Interviewer: The target is a Lar family restriction alleviation protein from Eubacteriales: MSVKIPTICPYCGGKVIFTDSAVLYGGKSYGDIYLCTNCNASVGVHNGTRRPLGTLANSVLKLKRQEVHRVFDGWWKAQKLGHGEAYRWLAGQMKLPVHRTHIGQFDMVQCEQTIQAVYAAQTEKEAA

The starting binder is a nanobody: EVQLVESGGGLVQAGGSLRLSCVASGITFGDGNNAWYRQPPGNERDWVATIVGTLTYYADSVKGRFTVSRDNAKNTLYLQMNSLEPEDTATYYCWDYDNKIWGQGTLVTVSS

A model of the two together, with the target as the first chain:
Amino acid sequence: MSVKIPTICPYCGGKVIFTDSAVLYGGKSYGDIYLCTNCNASVGVHNGTRRPLGTLANSVLKLKRQEVHRVFDGWWKAQKLGHGEAYRWLAGQMKLPVHRTHIGQFDMVQCEQTIQAVYAAQTEKEAA
Amino acid sequence: EVQLVESGGGLVQAGGSLRLSCVASGITFGDGNNAWYRQPPGNERDWVATIVGTLTYYADSVKGRFTVSRDNAKNTLYLQMNSLEPEDTATYYCWDYDNKIWGQGTLVTVSS
């Protein structure tokens, strides 16, 4: 399921524009982004497109989503799961349909739930 | 026909100032999303400054020295460049995000 192009910031209601990520990084570009002009929440795009990679994220949520990816991806790769298998497992843990299970669209609560679910799975393995 | 035409480039000594202009025709800048980029000789095009509505953003290398502005009555984007240094030598381009249009560029050369 593709993410809708953001036009209004969910954090502050500010206008969202499409611009160079260099705006956030002091002049270094990592491609184009959607950016809230009021609070600087942003999200990148699929390479060479205007399609958002996920929902807008402020700096706190961006860091949290990165943490989720490190924890979750590290876990399912260590379990030698396929990408599809890993996301079916996550969908079950989150009680979401698979097609709505995208870390780039998770809020802070969903991010924390993912981390806790992975740690619980790791703890059960260690205790066995 | 939609065009962005930059002007105001030239040769200037280090420490000097220069004002670039970008006039739009066929479109209206308004409160849209416009930017200046520059391409130093032999290098990639780098972002310099953006104006959107009344908000402005600057690359760290030009912050405090350059000012981007827009005069909607003249449909013109400006870049005021102060305290110029040889490293500012580049072809400067006007960019409109909404219409995806580049200007043809204006050369700025800063001599020591």

Where do they meet?

Designer: Every structure and outcome here is a computed prediction, not an experimental measurement. Numbering runs sequentially along each chain, without an antibody scheme. The target site includes a strand from Ile17 to Asp20, helical Ala22 and Val23, and a loop carrying Gly26 and Gly27.

In the binder's CDR1, Asn33 hydrogen-bonds to the backbone of target Phe18. In CDR2, Val52, Leu55 and Tyr57 rest against target Ile17, Thr37 and Val23, respectively. In CDR3, Tyr97 lies over target Phe18 and Thr19, and Lys100 sits near target Arg50. From the framework, Tyr37 hydrogen-bonds to target Asp20, Trp47 covers target Ala22, Val23 and Gly27, and Asp60 pairs backbone to backbone with target Gly26.

Interviewer: Binder Tyr57 touches target Val23. Would the Tyr57 to Trp variant be a stronger or a weaker candidate?

Designer: Stronger, the prediction suggests, and it becomes the current lead. Trp57 keeps target Val23 and adds Ile17 and Thr37. The broader indole probably covers nonpolar surface that tyrosine leaves exposed.

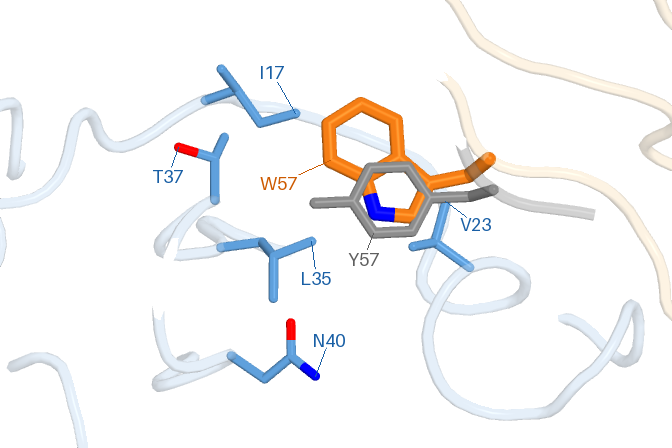
Tyr57 to Trp, with the old side chain gray, the new one orange, and target Ile17, Val23, Leu35, Thr37 and Asn40 blue. These views use one predicted model apiece and draw its polar contacts as dashes; some don't hold up in repeat predictions, and the text doesn't count them.

Interviewer: What's the binding verdict on Asn33 to Gln with Tyr97 to Gln?

Designer: Asn33 bonds to the target's Phe18 backbone, while Tyr97 covers target Phe18 and Thr19 and hydrogen-bonds with Asp20 and Arg50. The verdict is unfavorable: weaker predicted binding, so the lead stays. The binder adopts a different pose, with Gln33 bonding to target Thr19 and the Asp20 and Val23 backbones, and Gln97 touching only target Asp20. Uncovering target Phe18 may be the cost, but neither mutation is isolated.

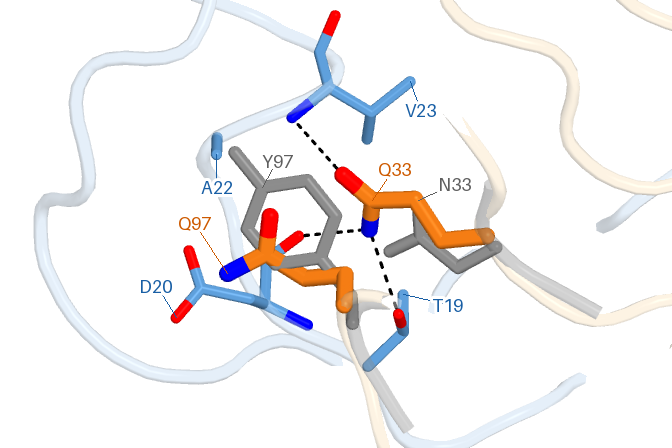
Asn33 to Gln and Tyr97 to Gln, with the old binder laid onto the new pose, beside target Thr19, Asp20, Ala22 and Val23.

Interviewer: Could you help me understand how Ala59 to Lys with Tyr97 to Arg affects recognition?

Designer: Ala59, in CDR2, only grazes target Gly26 and Gly27, and Tyr97 lies along the target strand. Predicted recognition improves, and both mutations join the current lead. Lys59 rests on target Gly27. Arg97 still covers target Phe18 and Thr19 and forms a salt bridge with Asp32, while binder Lys100 no longer sits close to the like charge of target Arg50. Any of these could contribute.

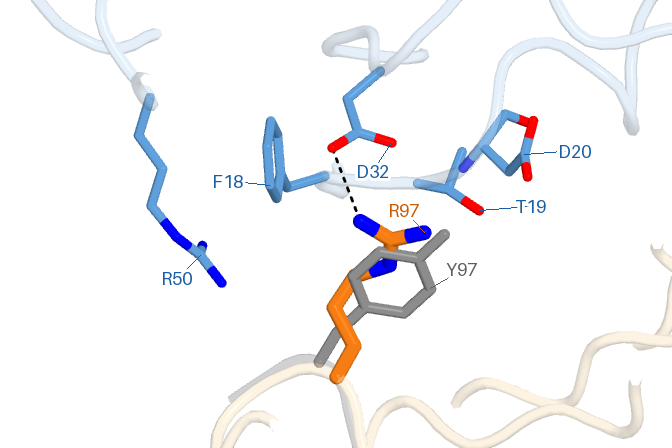
Tyr97 to Arg beside target Phe18, Thr19, Asp20, Asp32 and Arg50.

Interviewer: Binder Val52 sits against target Ile17. Does Val52 to Leu represent an improvement?

Designer: No, a large predicted regression, so valine stays. The variant has no reliable modelled placement. The longer leucine may not fit where compact valine does, though there are no contacts to confirm that.

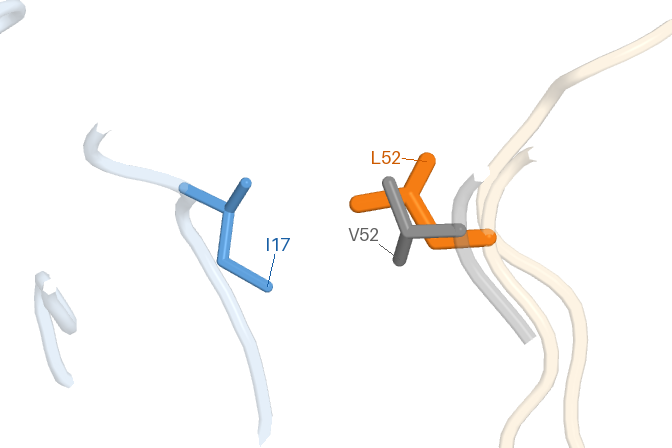
Val52 to Leu beside target Ile17.

Interviewer: Will Leu55 to Met with Trp57 to Tyr let the binder engage more strongly?

Designer: Leu55 touches target Thr37, and Trp57 spans target Ile17, Val23 and Thr37. The variant is expected to engage far less strongly and is dropped. Met55 still meets target Thr37, but Tyr57 retreats to Val23 alone. Given the earlier single mutation at 57, losing the indole is the likelier cause.

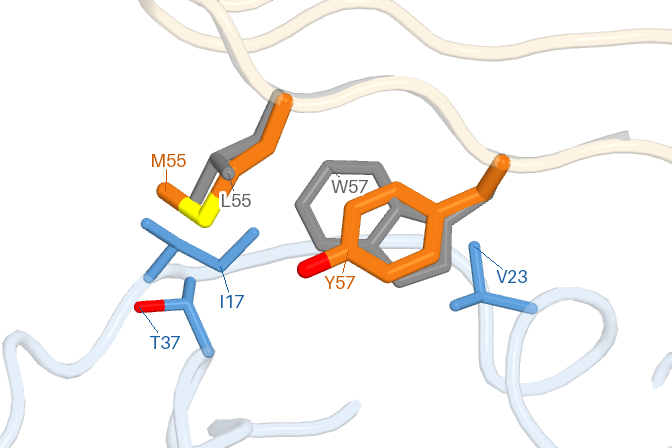
Leu55 to Met and Trp57 to Tyr beside target Ile17, Val23 and Thr37.

Interviewer: Is the variant with Asn34 to Thr and Arg97 to Tyr predicted to bind more strongly?

Designer: Asn34, in CDR1, has no lasting target contact, while Arg97 covers the target strand and pairs with Asp32. Predicted binding appears comparable, and the lead is unchanged. Thr34 also stays off the target. Tyr97 trades the salt bridge for its earlier hydrogen bonds, binder Trp47 gains target Asp20, and binder Lys100 returns to target Arg50. These changes may balance, which suggests the salt bridge is dispensable.

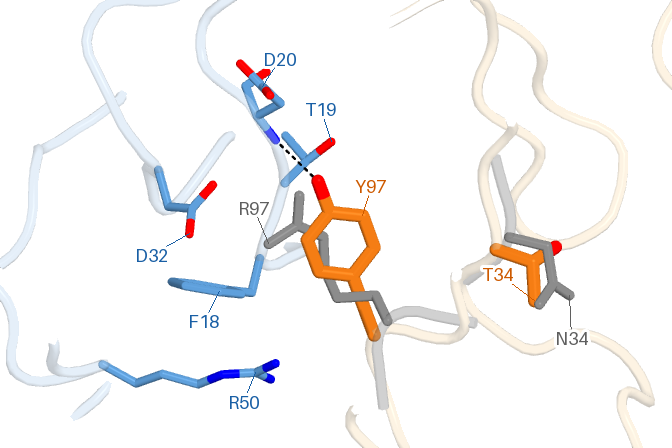
Asn34 to Thr and Arg97 to Tyr, with target Phe18, Thr19, Asp20, Asp32 and Arg50.

Interviewer: With binder Trp57 spanning target Ile17, Val23 and Thr37, would Trp57 to Phe make a stronger or a weaker candidate?

Designer: Much weaker, by the prediction, so tryptophan stays. Phe57 holds target Ile17 and Val23 but misses Thr37. An aromatic ring alone seems insufficient here without the indole's reach.

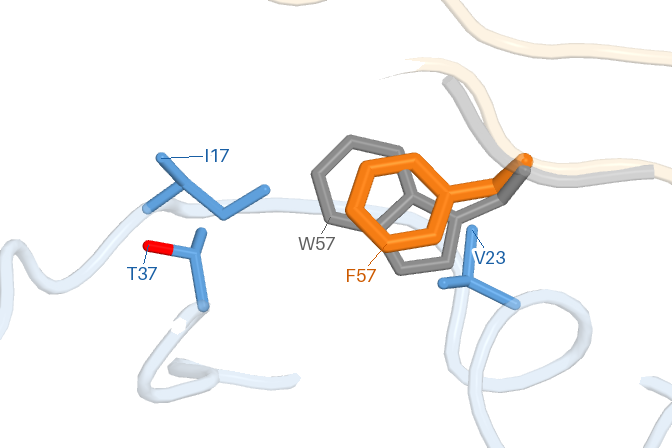
Trp57 to Phe beside target Ile17, Val23 and Thr37.

Interviewer: What's the verdict on Leu55 to Asn with Arg97 to Trp?

Designer: Leu55 leans on target Thr37, and Arg97 meets target Phe18, Thr19 and Asp32. It is unfavorable: far weaker computed binding, and the lead holds. Asn55 only brushes target Thr37. Trp97 covers target Phe18, Thr19, Asp20 and Asp32 and bonds to the Phe18 backbone, while binder Asn33 gains a bond to target Thr19. However, binder Trp57 loses target Ile17, and binder Lys59 loses target Gly27. Those CDR2 losses may outweigh the gains, but I can't assign them to either mutation.

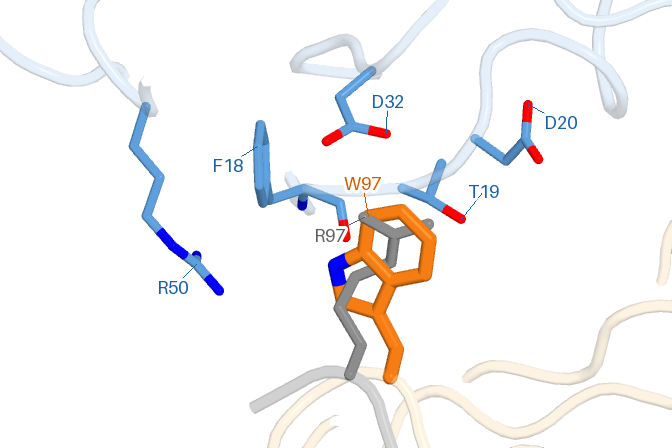
Arg97 to Trp beside target Phe18, Thr19, Asp20, Asp32 and Arg50.

Interviewer: How is recognition affected by Leu55 to Ile, Lys59 to Arg, Arg97 to Trp and Lys100 to Glu together?

Designer: Leu55 and Lys59 touch target Thr37 and Gly27, respectively, Arg97 bridges to target Asp32, and Lys100 has no stable partner. Modelled recognition improves, making this the current lead. Ile55 skims target Thr37, Arg59 keeps target Gly27, and Trp97 spreads across target Phe18, Thr19, Asp20 and Asp32, its backbone bonding to Arg50. Glu100 forms a salt bridge with that same target arginine. Placing an opposite charge there plausibly helps, though the credit belongs to the combination.

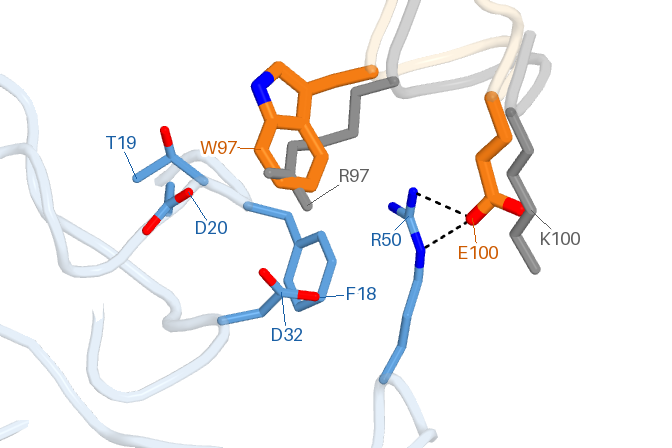
Arg97 to Trp and Lys100 to Glu beside target Phe18, Thr19, Asp20, Asp32 and Arg50.

Interviewer: Does Trp57 to Phe with Arg59 to Gly represent an improvement?

Designer: In this lead, Trp57 reaches target Leu35 as well as Ile17, Val23 and Thr37, and Arg59 rests on target Gly27. The prediction is a severe regression, so neither mutation is kept. No dependable bound arrangement emerges. Phe57 is already costly alone, and glycine may remove further support.

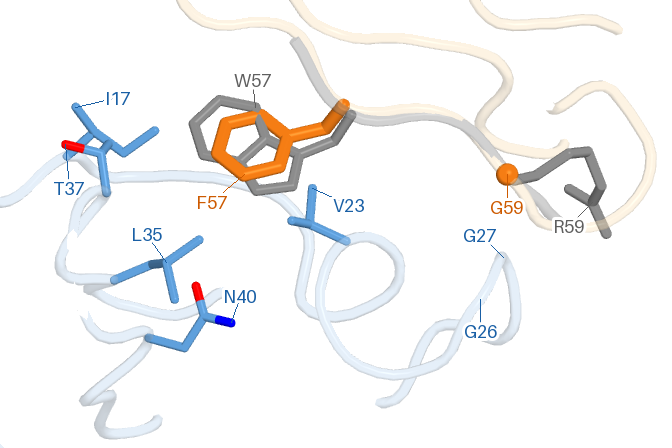
Trp57 to Phe and Arg59 to Gly beside target Ile17, Val23, Gly26, Gly27, Leu35 and Thr37.

Interviewer: Will Asp31 to Trp, Val52 to Ile, Arg59 to Asn and Trp97 to Phe let the binder engage more strongly?

Designer: Asp31, in CDR1, grazes target Lys15, Val52 meets target Ile17, Arg59 meets target Gly27, and Trp97 covers the target strand and Asp32. Predicted engagement is much weaker, and the lead stays. The model cannot place this variant with confidence, so contacts don't explain the loss. Position 52 is one suspect, given its sensitivity to leucine.

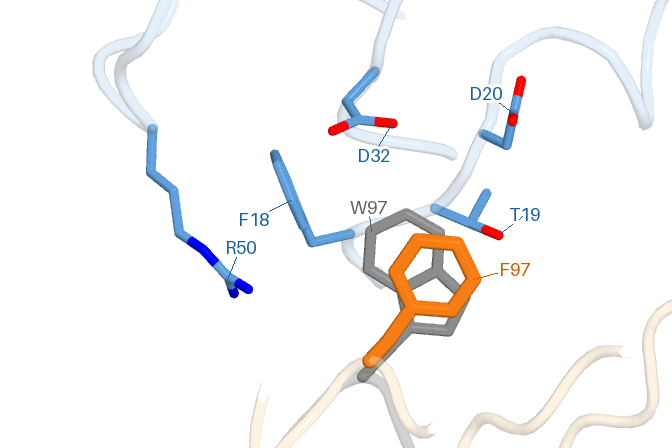
Trp97 to Phe beside target Phe18, Thr19, Asp20, Asp32 and Arg50.

Interviewer: Binder Arg59 touches target Gly27, and binder Glu100 pairs with target Arg50. Is Arg59 to Tyr with Glu100 to Trp predicted to bind more strongly?

Designer: No, it is predicted to bind more weakly and is set aside. Tyr59 lies against target Gly26 and Gly27, and Trp100 against target Phe18 and Arg50. The added packing may not repay the lost salt bridge, although the tyrosine could also matter.

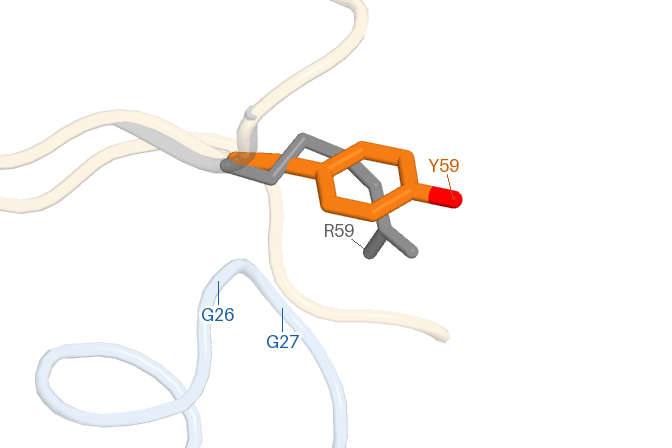
Arg59 to Tyr beside target Gly26 and Gly27.

Interviewer: Binder Ile55 only skims target Thr37. Would Ile55 to Asn be a stronger or a weaker candidate?

Designer: Neither; it seems equivalent in the prediction, and the lead keeps isoleucine. Asn55 is just as lightly engaged with target Thr37, so polarity here probably matters little in this lead. That also cautions against blaming asparagine alone for the earlier loss alongside Trp97.

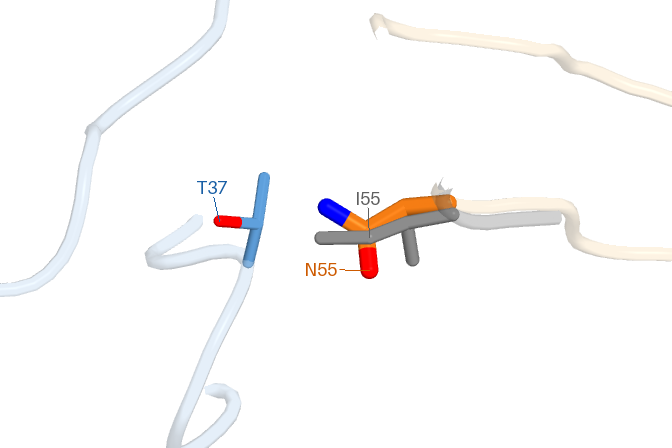
Ile55 to Asn beside target Thr37.

Interviewer: What's the verdict on the binder mutations Asn33 to Arg, Thr50 to Arg, Val52 to Ala and Ile55 to Tyr?

Designer: Asn33 bonds to the target's Phe18 backbone. In CDR2, Thr50 brushes target Thr19 and Val23, Val52 meets target Ile17, and Ile55 skims target Thr37. It is unfavorable: much weaker predicted binding, with nothing carried forward. There is no trustworthy pose to inspect. The long arginines might crowd the target strand while alanine leaves a gap, but that is conjecture.

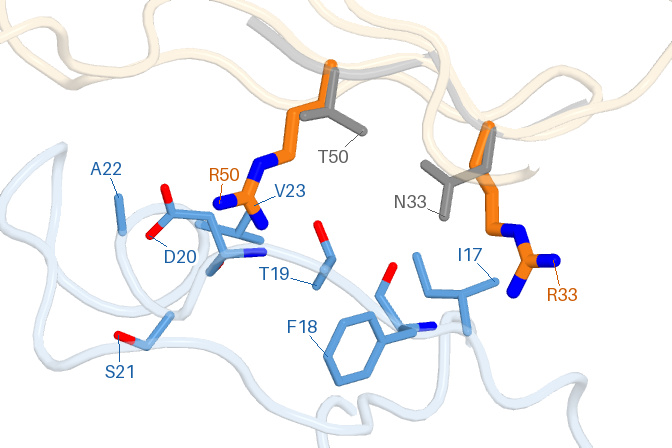
Asn33 to Arg and Thr50 to Arg, with the variant laid onto the earlier design's pose, beside target Ile17 through Val23.

Interviewer: Help me understand the effect on recognition of Thr50 to His with Arg59 to Leu.

Designer: Binder Thr50 lightly contacts target Thr19 and Val23, and Arg59 rests on target Gly27. Computed recognition suffers badly, so the lead stands. His50 hydrogen-bonds to target Thr19 and presses on Val23, but Leu59 hardly reaches the target's glycines, and binder Trp57 loses target Leu35. Extra bulk at 50 or shorter reach at 59 may unsettle the CDR2 packing.

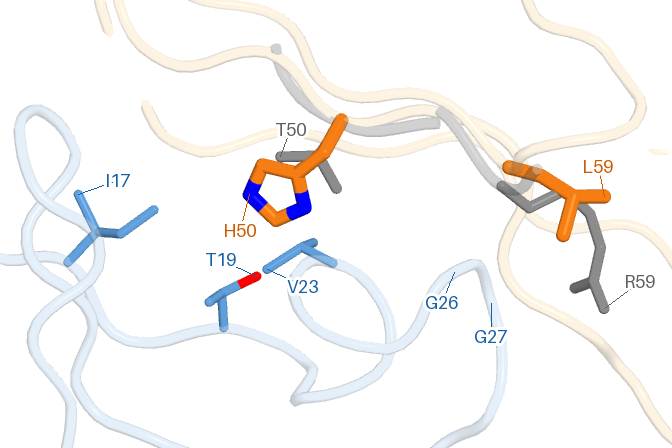
Thr50 to His and Arg59 to Leu beside target Ile17, Thr19, Val23, Gly26 and Gly27.

Interviewer: Binder Asp31 and Ile55 make only glancing contact with target Lys15 and Thr37, respectively. Does Asp31 to Ile with Ile55 to Leu represent an improvement?

Designer: No, predicted binding is neither better nor worse, and the lead remains. Ile31 has no consistent partner. Leu55 settles against target Thr37, while binder Trp57 loses target Leu35. Both mutated positions look peripheral, and the packing changes may cancel.

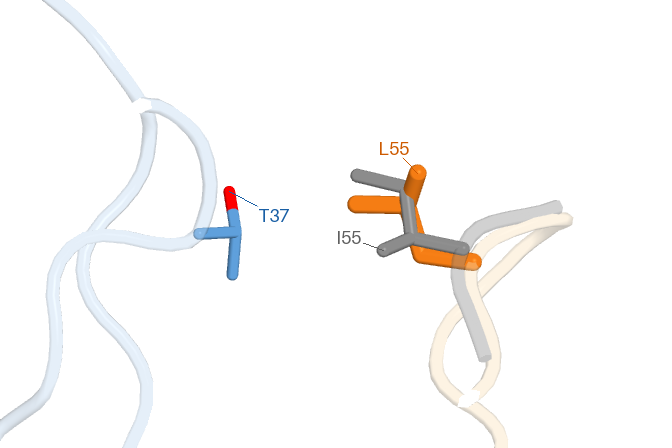
Ile55 to Leu beside target Thr37.

Interviewer: Which design comes out best overall?

Designer: The one carrying Leu55 to Ile, Tyr57 to Trp, Ala59 to Arg, Tyr97 to Trp and Lys100 to Glu relative to the start. It is predicted to bind far better than the starting nanobody, with moderate confidence in the modelled interface. Its sequence is: EVQLVESGGGLVQAGGSLRLSCVASGITFGDGNNAWYRQPPGNERDWVATIVGTITWYRDSVKGRFTVSRDNAKNTLYLQMNSLEPEDTATYYCWDWDNEIWGQGTLVTVSS

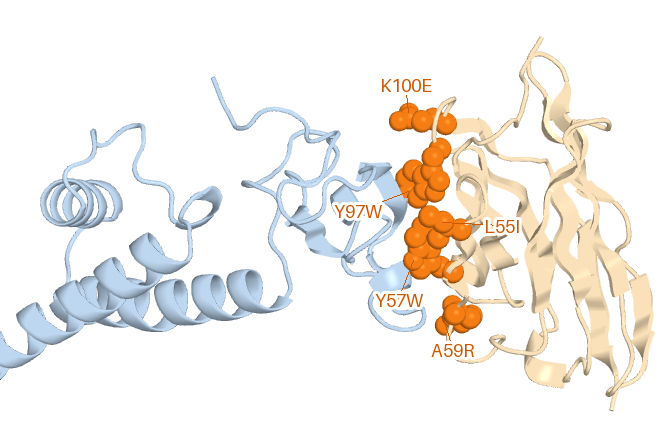
The whole final complex, with the target pale blue, the binder pale orange, and side chains that differ from the start as orange spheres.

Interviewer: What does this target want from a binder?

Designer: The predictions most clearly favor tryptophan at binder position 57, spanning target Ile17, Val23, Leu35 and Thr37, and compact valine at 52 against target Ile17. Single mutations support both.

With evidence only from combinations, they also favor a large side chain at 97 covering target Phe18 and Thr19, an acidic residue at 100 facing target Arg50, and a long basic one at 59 over target Gly27. The best design retains the hydrogen bonds from binder Asn33, Tyr37 and Asp60 and the packing of Trp47. Binder positions 31, 34 and 55 appear more tolerant.

The predictions disfavor smaller rings at 57 and leucine at 52. Less certainly, they disfavor enlarging binder residues 33 or 50, shortening 59, or giving up the acid at 100. They favor adding contacts while keeping the existing CDR2 packing in place.